# Reading an Antibody Interface, One Design at a Time

A tryptophan stands on a helix of the target, flanked by an isoleucine and an arginine: greasy surface and charge side by side. The target is bacterial molybdopterin converting factor subunit 1, a small protein that helps build the molybdenum cofactor. The binder is an antibody Fv with a heavy chain (HC) and a light chain (LC).

Target sequence: MIRIIFFAQLRESLGVGEIQWPLNQIETLESVISELQSQSEIWRRALSNQNLLMSINKEFAKPDSKVKPGDEVAFFPPVTGG

Starting design, the first parent sequence: VH: EVQLQQSGPELVQPGASVKISCKTSGYDFTKYRMHWVKQSHGKSLEWIGGIKVRTGRTSYKQSFKDKATLTVDKSSSTAYMELNSLTSEDSAVYYCATIGLAYWGQGTLVTVSA VL: DILLTQSPAILSVSPGERVSFSCRASQSVEVYLHWFQQRINGSPRLLIEYVKLSLSGIPSRFSGSGSGTDFTLTINSVESEDIADYYCQQTYNTPSTFGSGTKLEIK

Computed backbone of the complex, before any changes:
């Protein structure tokens, strides 16, 4: 299991701020994104932005970063300070 | 531009089989499940089953487990449903749908006559 | 299997009126409740996923609410193009199931 957090516009678009996601082996973050997108049209659209920012355990991550059981993953759009 | 194009209407005799095709375009066919839905005249929608295109793994509503067989051909981006041992109760419009149920084919009318 | 009960079977309203469609589940489906429109001779069209999240291209007059077992689809100002059957669907448990539908008529 991993904890996945969605911030800002992603939280609004998905209607949820956090989910628990099954993960039994090490996978790439891109693989996790692909599985999330496959759930529905709302998920497909929400996570399709090429400028999507992501983190693993509060450190910036890339699509090829590895995720393991117990990790905390977060997604958020690029946000500049107001 | 996601499109699902189903094969044309079928008029068949009881006891026969029919194989309905659902040709897809405009999205990554292997990423999503293909679902099949039955709609009898004047009645609601009934989920038949789904197939995970990448793996070929299927799940079925119990009442359709011995009635329907779902397959895919990745090279042609086409999903299929075969209905066997047809009876008049199988007369319906059958739909394919994908990306959850966000995109639907136009439906295939199957009529089973004596 | 989870039973979805839609009421009433037929809604008859005038253009511009607000209309609400009811969907009641036999057990909690949490937020895994979706709404469809089906016009005569048409395929089902997904309007709303997960209770209240509108798909791209769906007119803003459509909205959804509810949770658990009681769900509502609302059209805040009905237009003639809204003449259709409306279905709810749950994806909480396999098999996925649909409600019996509500037909919208415009006077």
């Amino acid at each position: 299991m991993i904890r996945i957090i969605f911030f800002a516009q992603l939280r609004e678009s998905l209607g949820v701020g956090e989910i628990q996601w099954p993960l039994n082996q090490i996978e790439t973050l891109e693989s996790v994104i692909s599985e999330l997108q496959s759930q529905s049209e709302i998920w497909r659209r929400a996570l399709s932005n090429q400028n999507l920012l992501m983190s693993i355990n509060k450190e910036f991550a890339k699509p090829d970063s590895k995720v393991k059981p117990g990790d905390e993953v977060a997604f958020f759009p690029p946000v500049t300070g107001g | 531009e996601v499109q699902l194009q189903q094969s044309g209407p079928e008029l068949v005799q009881p006891g026969a089989s029919v194989k309905i095709s659902c040709k897809t375009s405009g999205y990554d066919f292997t990423k999503y499940r293909m679902h099949w839905v039955k709609q009898s005249h004047g009645k609601s929608l009934e989920w038949i089953g789904g197939i995970k295109v990448r793996t070929g793994r299927t799940s079925y509503k119990q009442s359709f487990k011995d009635k329907a067989t779902l397959t895919v051909d990745k090279s042609s981006s086409t999903a299929y449903m075969e209905l066997n041992s047809l009876t008049s109760e199988d007369s319906a419009v059958y739909y394919c749908a994908t990306i959850g149920l966000a995109y639907w084919g136009q439906g295939t009318l199957v009529t089973v006559s004596a | 299997d989870i039973l979805l009960t839609q009421s009433p079977a037929i809604l008859s309203v005038s253009p511009g009126e607000r209309v609400s469609f009811s969907c009641r589940a036999s057990q909690s489906v949490e937020v895994y409740l979706h709404w469809f429109q089906q016009r005569i001779n048409g395929s089902p069209r997904l309007l709303i996923e997960y209770v209240k999240l509108s798909l791209s291209g769906i007119p803003s007059r459509f909205s959804g609410s509810g949770s658990g077992t009681d769900f509502t689809l609302t059209i805040n100002s009905v237009e003639s193009e809204d003449i259709a059957d409306y279905y709810c669907q749950q994806t909480y448990n396999t098999p996925s199931t649909f409600g019996s539908g509500t037909k919208l008529e415009i006077k």

Residues are numbered straight along each chain, not by an antibody scheme. The tryptophan is W43, between I42 and R44. In the starting model, HC Y103 hydrogen-bonds to target E41 and R44, LC E49 bonds to S40 and to the backbone of E41 and I42, and LC L53 and L55 cover I42.

Every structure and every binding effect described here is computed from models; none is measured. Whether any design truly binds is unknown.

## 1. HC R33K / LC Y32F

Q: Does HC R33K / LC Y32F weaken or strengthen binding to the target?

A: Weakens, by a large predicted margin, so the parent sequence stays. HC R33 is in CDR-H1 and LC Y32 in CDR-L1, and neither holds a steady target contact in the parent. With both mutations, the model no longer settles on a trustworthy placement. The contacts do not explain why, since both swaps are mild: one positive charge for another, and the loss of a tyrosine's hydroxyl.

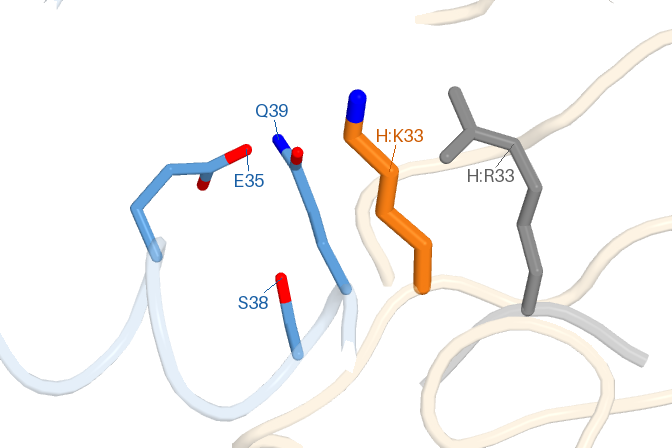
HC R33K, old side chain in gray and new one in orange, with target E35, S38 and Q39 in blue. Only one of the repeated predictions is pictured each time, with dashes for its possible hydrogen bonds; the description keeps to bonds found in a majority of the models.

## 2. HC R33K / LC N93G

Q: Is HC R33K / LC N93G deleterious to binding of the target?

A: No, it is predicted to be neutral, and the parent sequence is kept. LC N93 is in CDR-L3. Neither it nor HC R33 steadily touches the target, and neither replacement does. Changes made away from the contact surface plausibly leave binding alone.

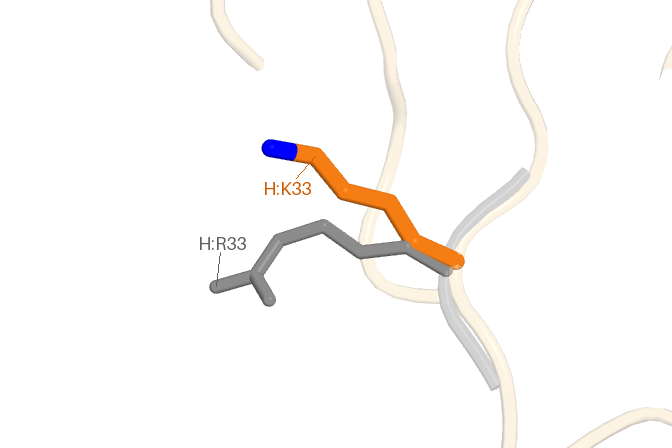
HC R33K, with no target residue close enough to be drawn.

## 3. LC E49A / LC L55I

Q: Hypothetically, would LC E49A / LC L55I make this binder worse at binding the target or better?

A: Worse, and by a wide margin in the prediction; the parent sequence stands. LC E49, a framework residue, bonds to target S40 and to the backbone of E41 and I42. LC L55, in CDR-L2, lies against E41 and I42. The variant has no reliable modelled pose. Alanine cannot make glutamate's side-chain hydrogen bonds, which probably matters, though the pair does not separate E49A from L55I.

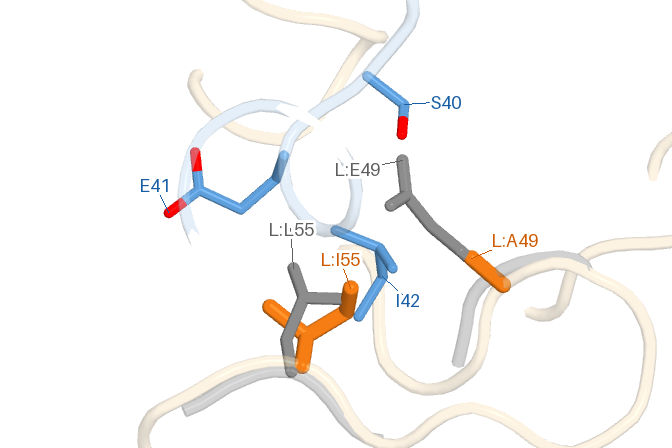
LC E49A and L55I laid onto the earlier design's pose, with target S40, E41 and I42.

## 4. HC Y32M / HC G100D

Q: Does HC Y32M / HC G100D weaken or strengthen binding to the target?

A: Weakens; the predicted drop is large and neither mutation is carried forward. HC Y32, in CDR-H1, rests on target S38 and R44. HC G100, in CDR-H3, only grazes Q39 and S40. No dependable pose emerges for the variant. One possible reason is that aspartate brings bulk and negative charge to a spot where glycine had neither, close to target E41.

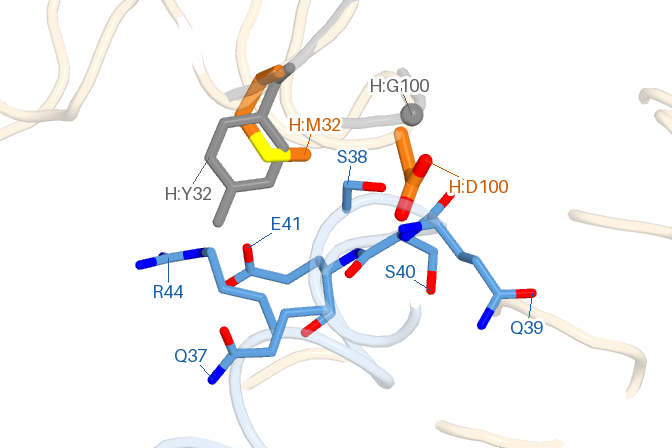
HC Y32M and G100D laid onto the earlier design's pose, with target Q37, S38, Q39, S40, E41 and R44.

## 5. LC Y32F / LC Y50M

Q: Is LC Y32F / LC Y50M deleterious to binding of the target?

A: No; it is advantageous in the prediction, and both mutations join the parent sequence. LC Y32 has no steady contact before, but F32 nestles among target I19, W21, Q39 and W43. In CDR-L2, Y50 touches S40 and W43, while M50 touches Q39 and W43. Elsewhere, HC R33 and K52 gain salt bridges to E35, and the backbones of HC G100 and target S38 bond. HC K31 and A102 lose contacts. Two nonpolar side chains plausibly suit the tryptophans, but Y32F fares badly in design 1, so it is not a gain in every setting.

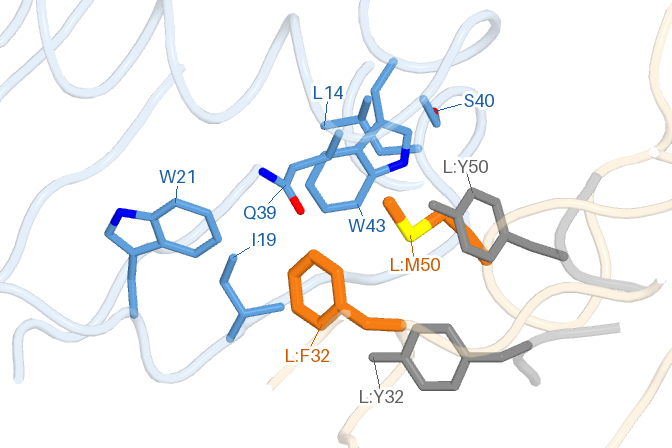
LC Y32F and Y50M, with target L14, I19, W21, Q39, S40 and W43.

## 6. HC K52R / LC F32Y

Q: Hypothetically, would HC K52R / LC F32Y make this binder worse at binding the target or better?

A: Worse, with a large predicted loss, so K52 and F32 remain. HC K52, in CDR-H2, forms a salt bridge with target E35, and LC F32 packs against I19, W21, Q39 and W43. The variant yields no pose worth trusting. Arginine keeps the positive charge, so charge alone does not account for the result, and the two mutations cannot be told apart.

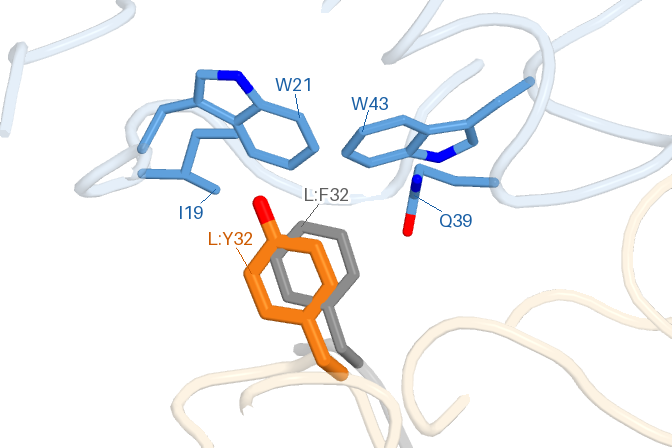
LC F32Y laid onto the earlier design's pose, with target I19, W21, Q39 and W43.

## 7. HC R33K / LC T91N

Q: Does HC R33K / LC T91N weaken or strengthen binding to the target?

A: Strengthens, by a large predicted margin; both mutations enter the parent sequence. HC K33 keeps the salt bridge that R33 makes with target E35. In CDR-L3, T91 only brushes Q39, whereas N91 hydrogen-bonds to its side chain and its backbone. LC E49 also gains packing on I42. Asparagine's amide probably suits the polar Q39 better than threonine's shorter side chain, although the pair is not split.

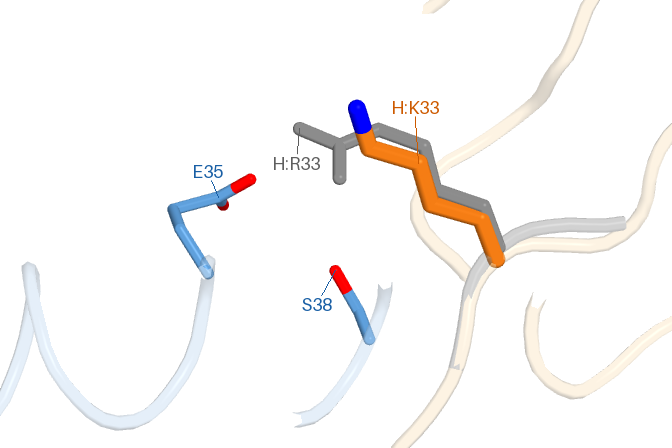
HC R33K, with target E35 and S38.

## 8. LC H34R / LC S54I

Q: Is LC H34R / LC S54I deleterious to binding of the target?

A: Yes, it is predicted to be plainly worse, and the parent sequence is unchanged. In CDR-L1, H34 just reaches target Q39, while R34 hydrogen-bonds to its backbone. In CDR-L2, residue 54 stays at the fringe of I42 either way. HC Y32, K33 and A102 gain contacts too, yet LC E30 lets go of Q20 and F32 loses I19. A new bond may cost more than it brings if its neighbors are displaced.

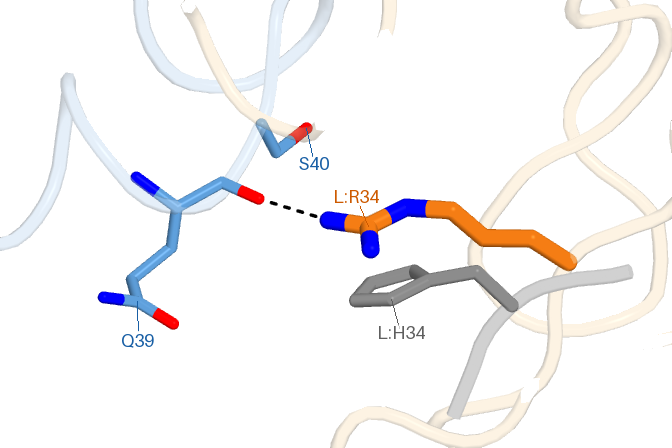
LC H34R, with target Q39 and S40.

## 9. HC Y32N / LC N93G

Q: Hypothetically, would HC Y32N / LC N93G make this binder worse at binding the target or better?

A: Better, by a plain predicted step, and both mutations are kept. HC Y32 packs on target R44; N32 hardly reaches it. LC residue 93 has no steady contact before or after. Meanwhile HC K33 comes to rest on S38 and LC L55 on E41. Those gains may outweigh the lost tyrosine contact, but the contacts give no firm explanation.

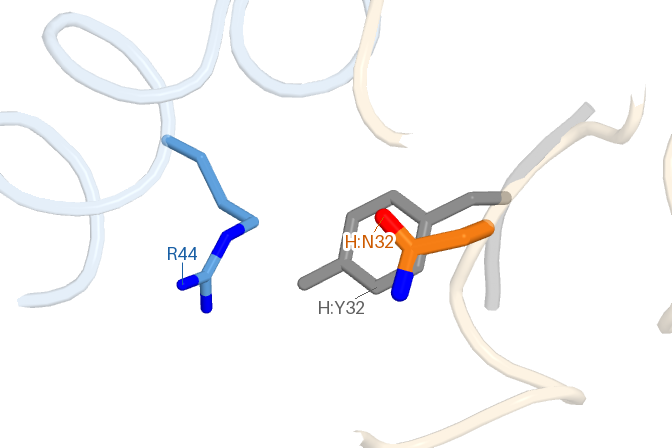
HC Y32N, with target R44.

## 10. HC Y103G / LC Y92P

Q: Does HC Y103G / LC Y92P weaken or strengthen binding to the target?

A: Weakens, with a large predicted loss; both tyrosines stay. HC Y103, in CDR-H3, packs on target E41 and hydrogen-bonds to it, and G103 has no steady contact. LC Y92, in CDR-L3, packs on Q20 and P22 and bonds to the backbone of Q20; P92 only skims W21 and Q39. The bond between HC G100 and S38 also goes. Neither replacement has a side chain able to hydrogen-bond, a likely part of the loss.

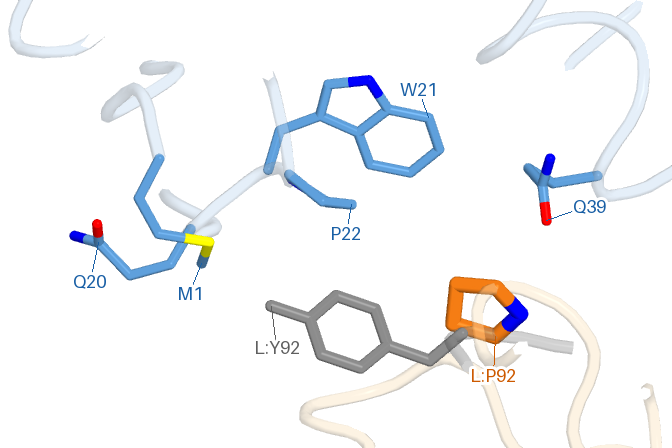
LC Y92P, with target M1, Q20, W21, P22 and Q39.

## 11. LC M50F / LC L53I

Q: Is LC M50F / LC L53I deleterious to binding of the target?

A: Yes, severely so in the prediction, and the parent sequence holds. Both positions are in CDR-L2. F50 keeps target Q39 and W43 and adds S40, but I53 loses all that L53 covers: L14, G15 and I42. HC Y103 also leaves E41, and LC E49 drops its bond to S40. Bulkier phenylalanine may push the loop out of place, though L53I could equally be the cause.

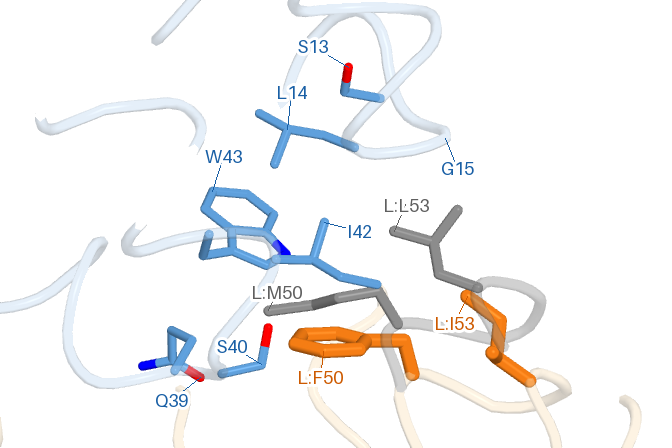
LC M50F and L53I, with target S13, L14, G15, Q39, S40, I42 and W43.

## 12. HC N32W / HC A102N

Q: Hypothetically, would HC N32W / HC A102N make this binder worse at binding the target or better?

A: Worse, by a large predicted margin, so N32 and A102 stay. W32 does pack on target R44, which N32 scarcely meets, while N102 gives up A102's faint touch on E41. HC K33 loses both E35 and S38, G100 loses its bond to S38, and HC K31 now sits near R44, like charge facing like. Tryptophan's bulk plausibly disturbs the neighboring contacts.

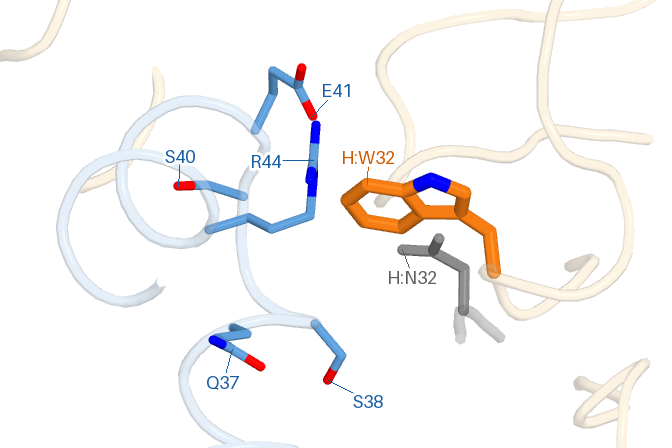
HC N32W, with target Q37, S38, S40, E41 and R44.

## 13. LC L53M / LC N91T

Q: Does LC L53M / LC N91T weaken or strengthen binding to the target?

A: Weakens, and the predicted loss is large; the parent sequence stays. M53 still covers target L14, G15 and I42. T91, however, loses both of N91's hydrogen bonds to Q39 and merely grazes it. LC E30 also drops its bond to Q20, and L55 its packing on I42. The missing amide is the likelier cause, though L53M is not cleared.

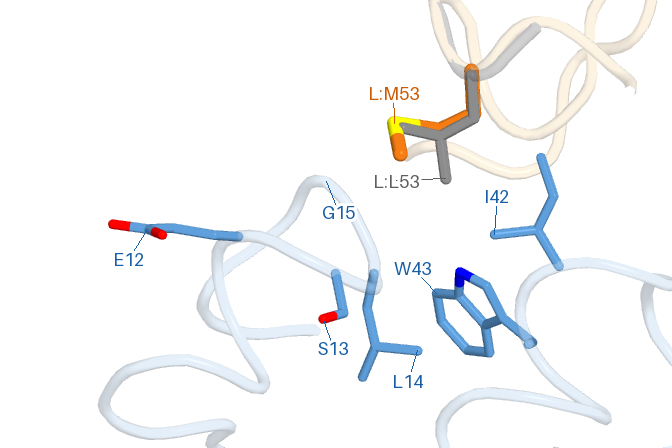
LC L53M, with target E12, S13, L14, G15, I42 and W43.

## 14. LC L53I / LC L55W

Q: Is LC L53I / LC L55W deleterious to binding of the target?

A: Yes, strongly so by prediction, and both leucines remain. I53 keeps target I42 but loses L14 and G15. W55 keeps E41 but loses I42. HC Y103 also parts from E41, and LC E30 no longer packs on Q20. Side chains of a different shape and size seem to cover this nonpolar patch less fully than the two leucines.

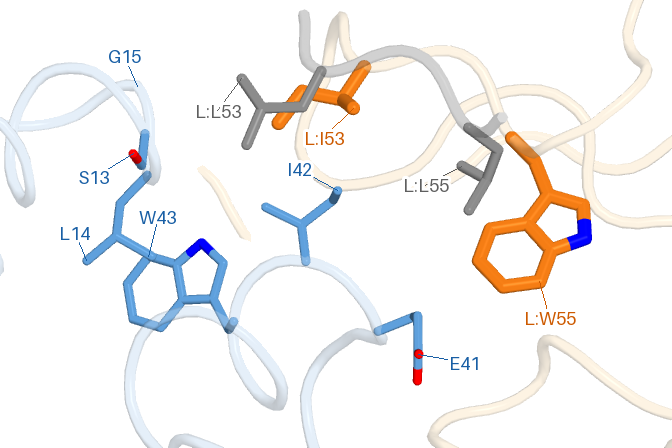
LC L53I and L55W, with target S13, L14, G15, E41, I42 and W43.

## 15. HC K52T / LC Y92M

Q: Hypothetically, would HC K52T / LC Y92M make this binder worse at binding the target or better?

A: Worse, with a large predicted drop; the parent sequence is unchanged. T52 has no charge with which to keep K52's salt bridge to target E35. M92 loses Y92's bond to the Q20 backbone and its packing on Q20 and P22. HC K33 leaves S38, and LC E30 loses I19 and its bond to Q20. Losing a charge pair and a hydrogen bond together probably explains much of this.

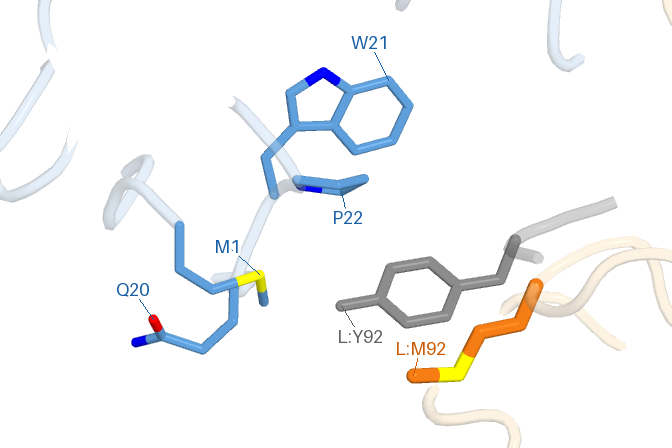
LC Y92M, with target M1, Q20, W21 and P22.

## 16. LC K52P / LC S54R

Q: Does LC K52P / LC S54R weaken or strengthen binding to the target?

A: Weakens, plainly, in the prediction, and neither mutation is kept. This K52 is the light chain's, in CDR-L2, and it packs on target G15; P52 touches nothing steadily. R54 stays at the edge of I42, as S54 does. Nearby, M50 loses Q39, and L55 loses E41 and I42. Proline's rigidity may disturb the loop that carries these residues.

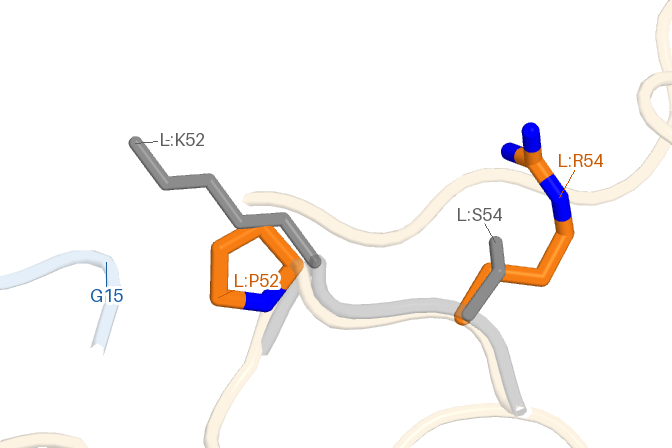
LC K52P and S54R, with target G15.

## 17. LC V31P / LC F32W

Q: Is LC V31P / LC F32W deleterious to binding of the target?

A: Yes, it is predicted to be plainly worse, so V31 and F32 stay. P31 still packs on target V16. W32 keeps W21, Q39 and W43 but loses I19. HC A102 gains E41, while HC K33 leaves S38 and LC E30 loses I19 and its bond to Q20. The larger tryptophan may fit less well here than phenylalanine.

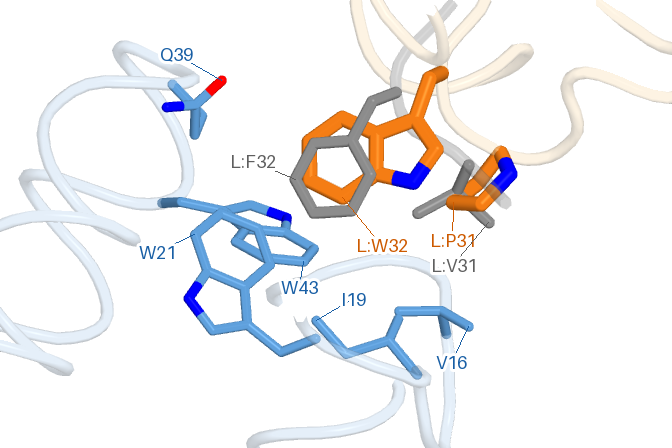
LC V31P and F32W, with target V16, I19, W21, Q39 and W43.

## The best design and what this target wants

The overall best is the parent sequence left standing after design 9. It carries HC Y32N and R33K with LC Y32F, Y50M, T91N and N93G, and is predicted to be far better than the starting design.

Final design: VH: EVQLQQSGPELVQPGASVKISCKTSGYDFTKNKMHWVKQSHGKSLEWIGGIKVRTGRTSYKQSFKDKATLTVDKSSSTAYMELNSLTSEDSAVYYCATIGLAYWGQGTLVTVSA VL: DILLTQSPAILSVSPGERVSFSCRASQSVEVFLHWFQQRINGSPRLLIEMVKLSLSGIPSRFSGSGSGTDFTLTINSVESEDIADYYCQQNYGTPSTFGSGTKLEIK

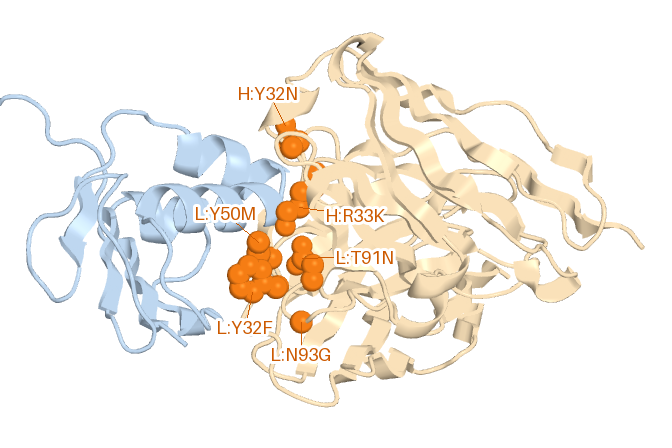
The whole final complex, target pale blue and binder pale orange, with side chains that differ from the start as orange spheres.

On the heavy chain, the predictions favor positive charge facing target E35. Lysine serves at 33 and 52, and arginine also makes the bridge at 33. Y103 belongs on E41. Position 32 does well with a small polar asparagine; methionine and tryptophan there both appear in losing pairs.

On the light chain, they favor a nonpolar surface over the target's tryptophans and I42: F32 together with M50, and leucine at 53 and 55. Polar groups belong around it: E49 for S40 and the nearby backbone, N91 for Q39, and Y92 and E30 for Q20. E30 is never mutated, but its hold on Q20 slips in several of the weaker designs.

What to avoid follows, with some doubt, because every design changes two residues at once. Proline loses at light-chain 31, 52 and 92, always with a partner. Isoleucine at 53 loses twice, and larger aromatics at 50, 55 and heavy-chain 32 bring no predicted gain. A new contact is not enough in itself: R34, F50 and W32 each add one, yet their designs are predicted to bind less well.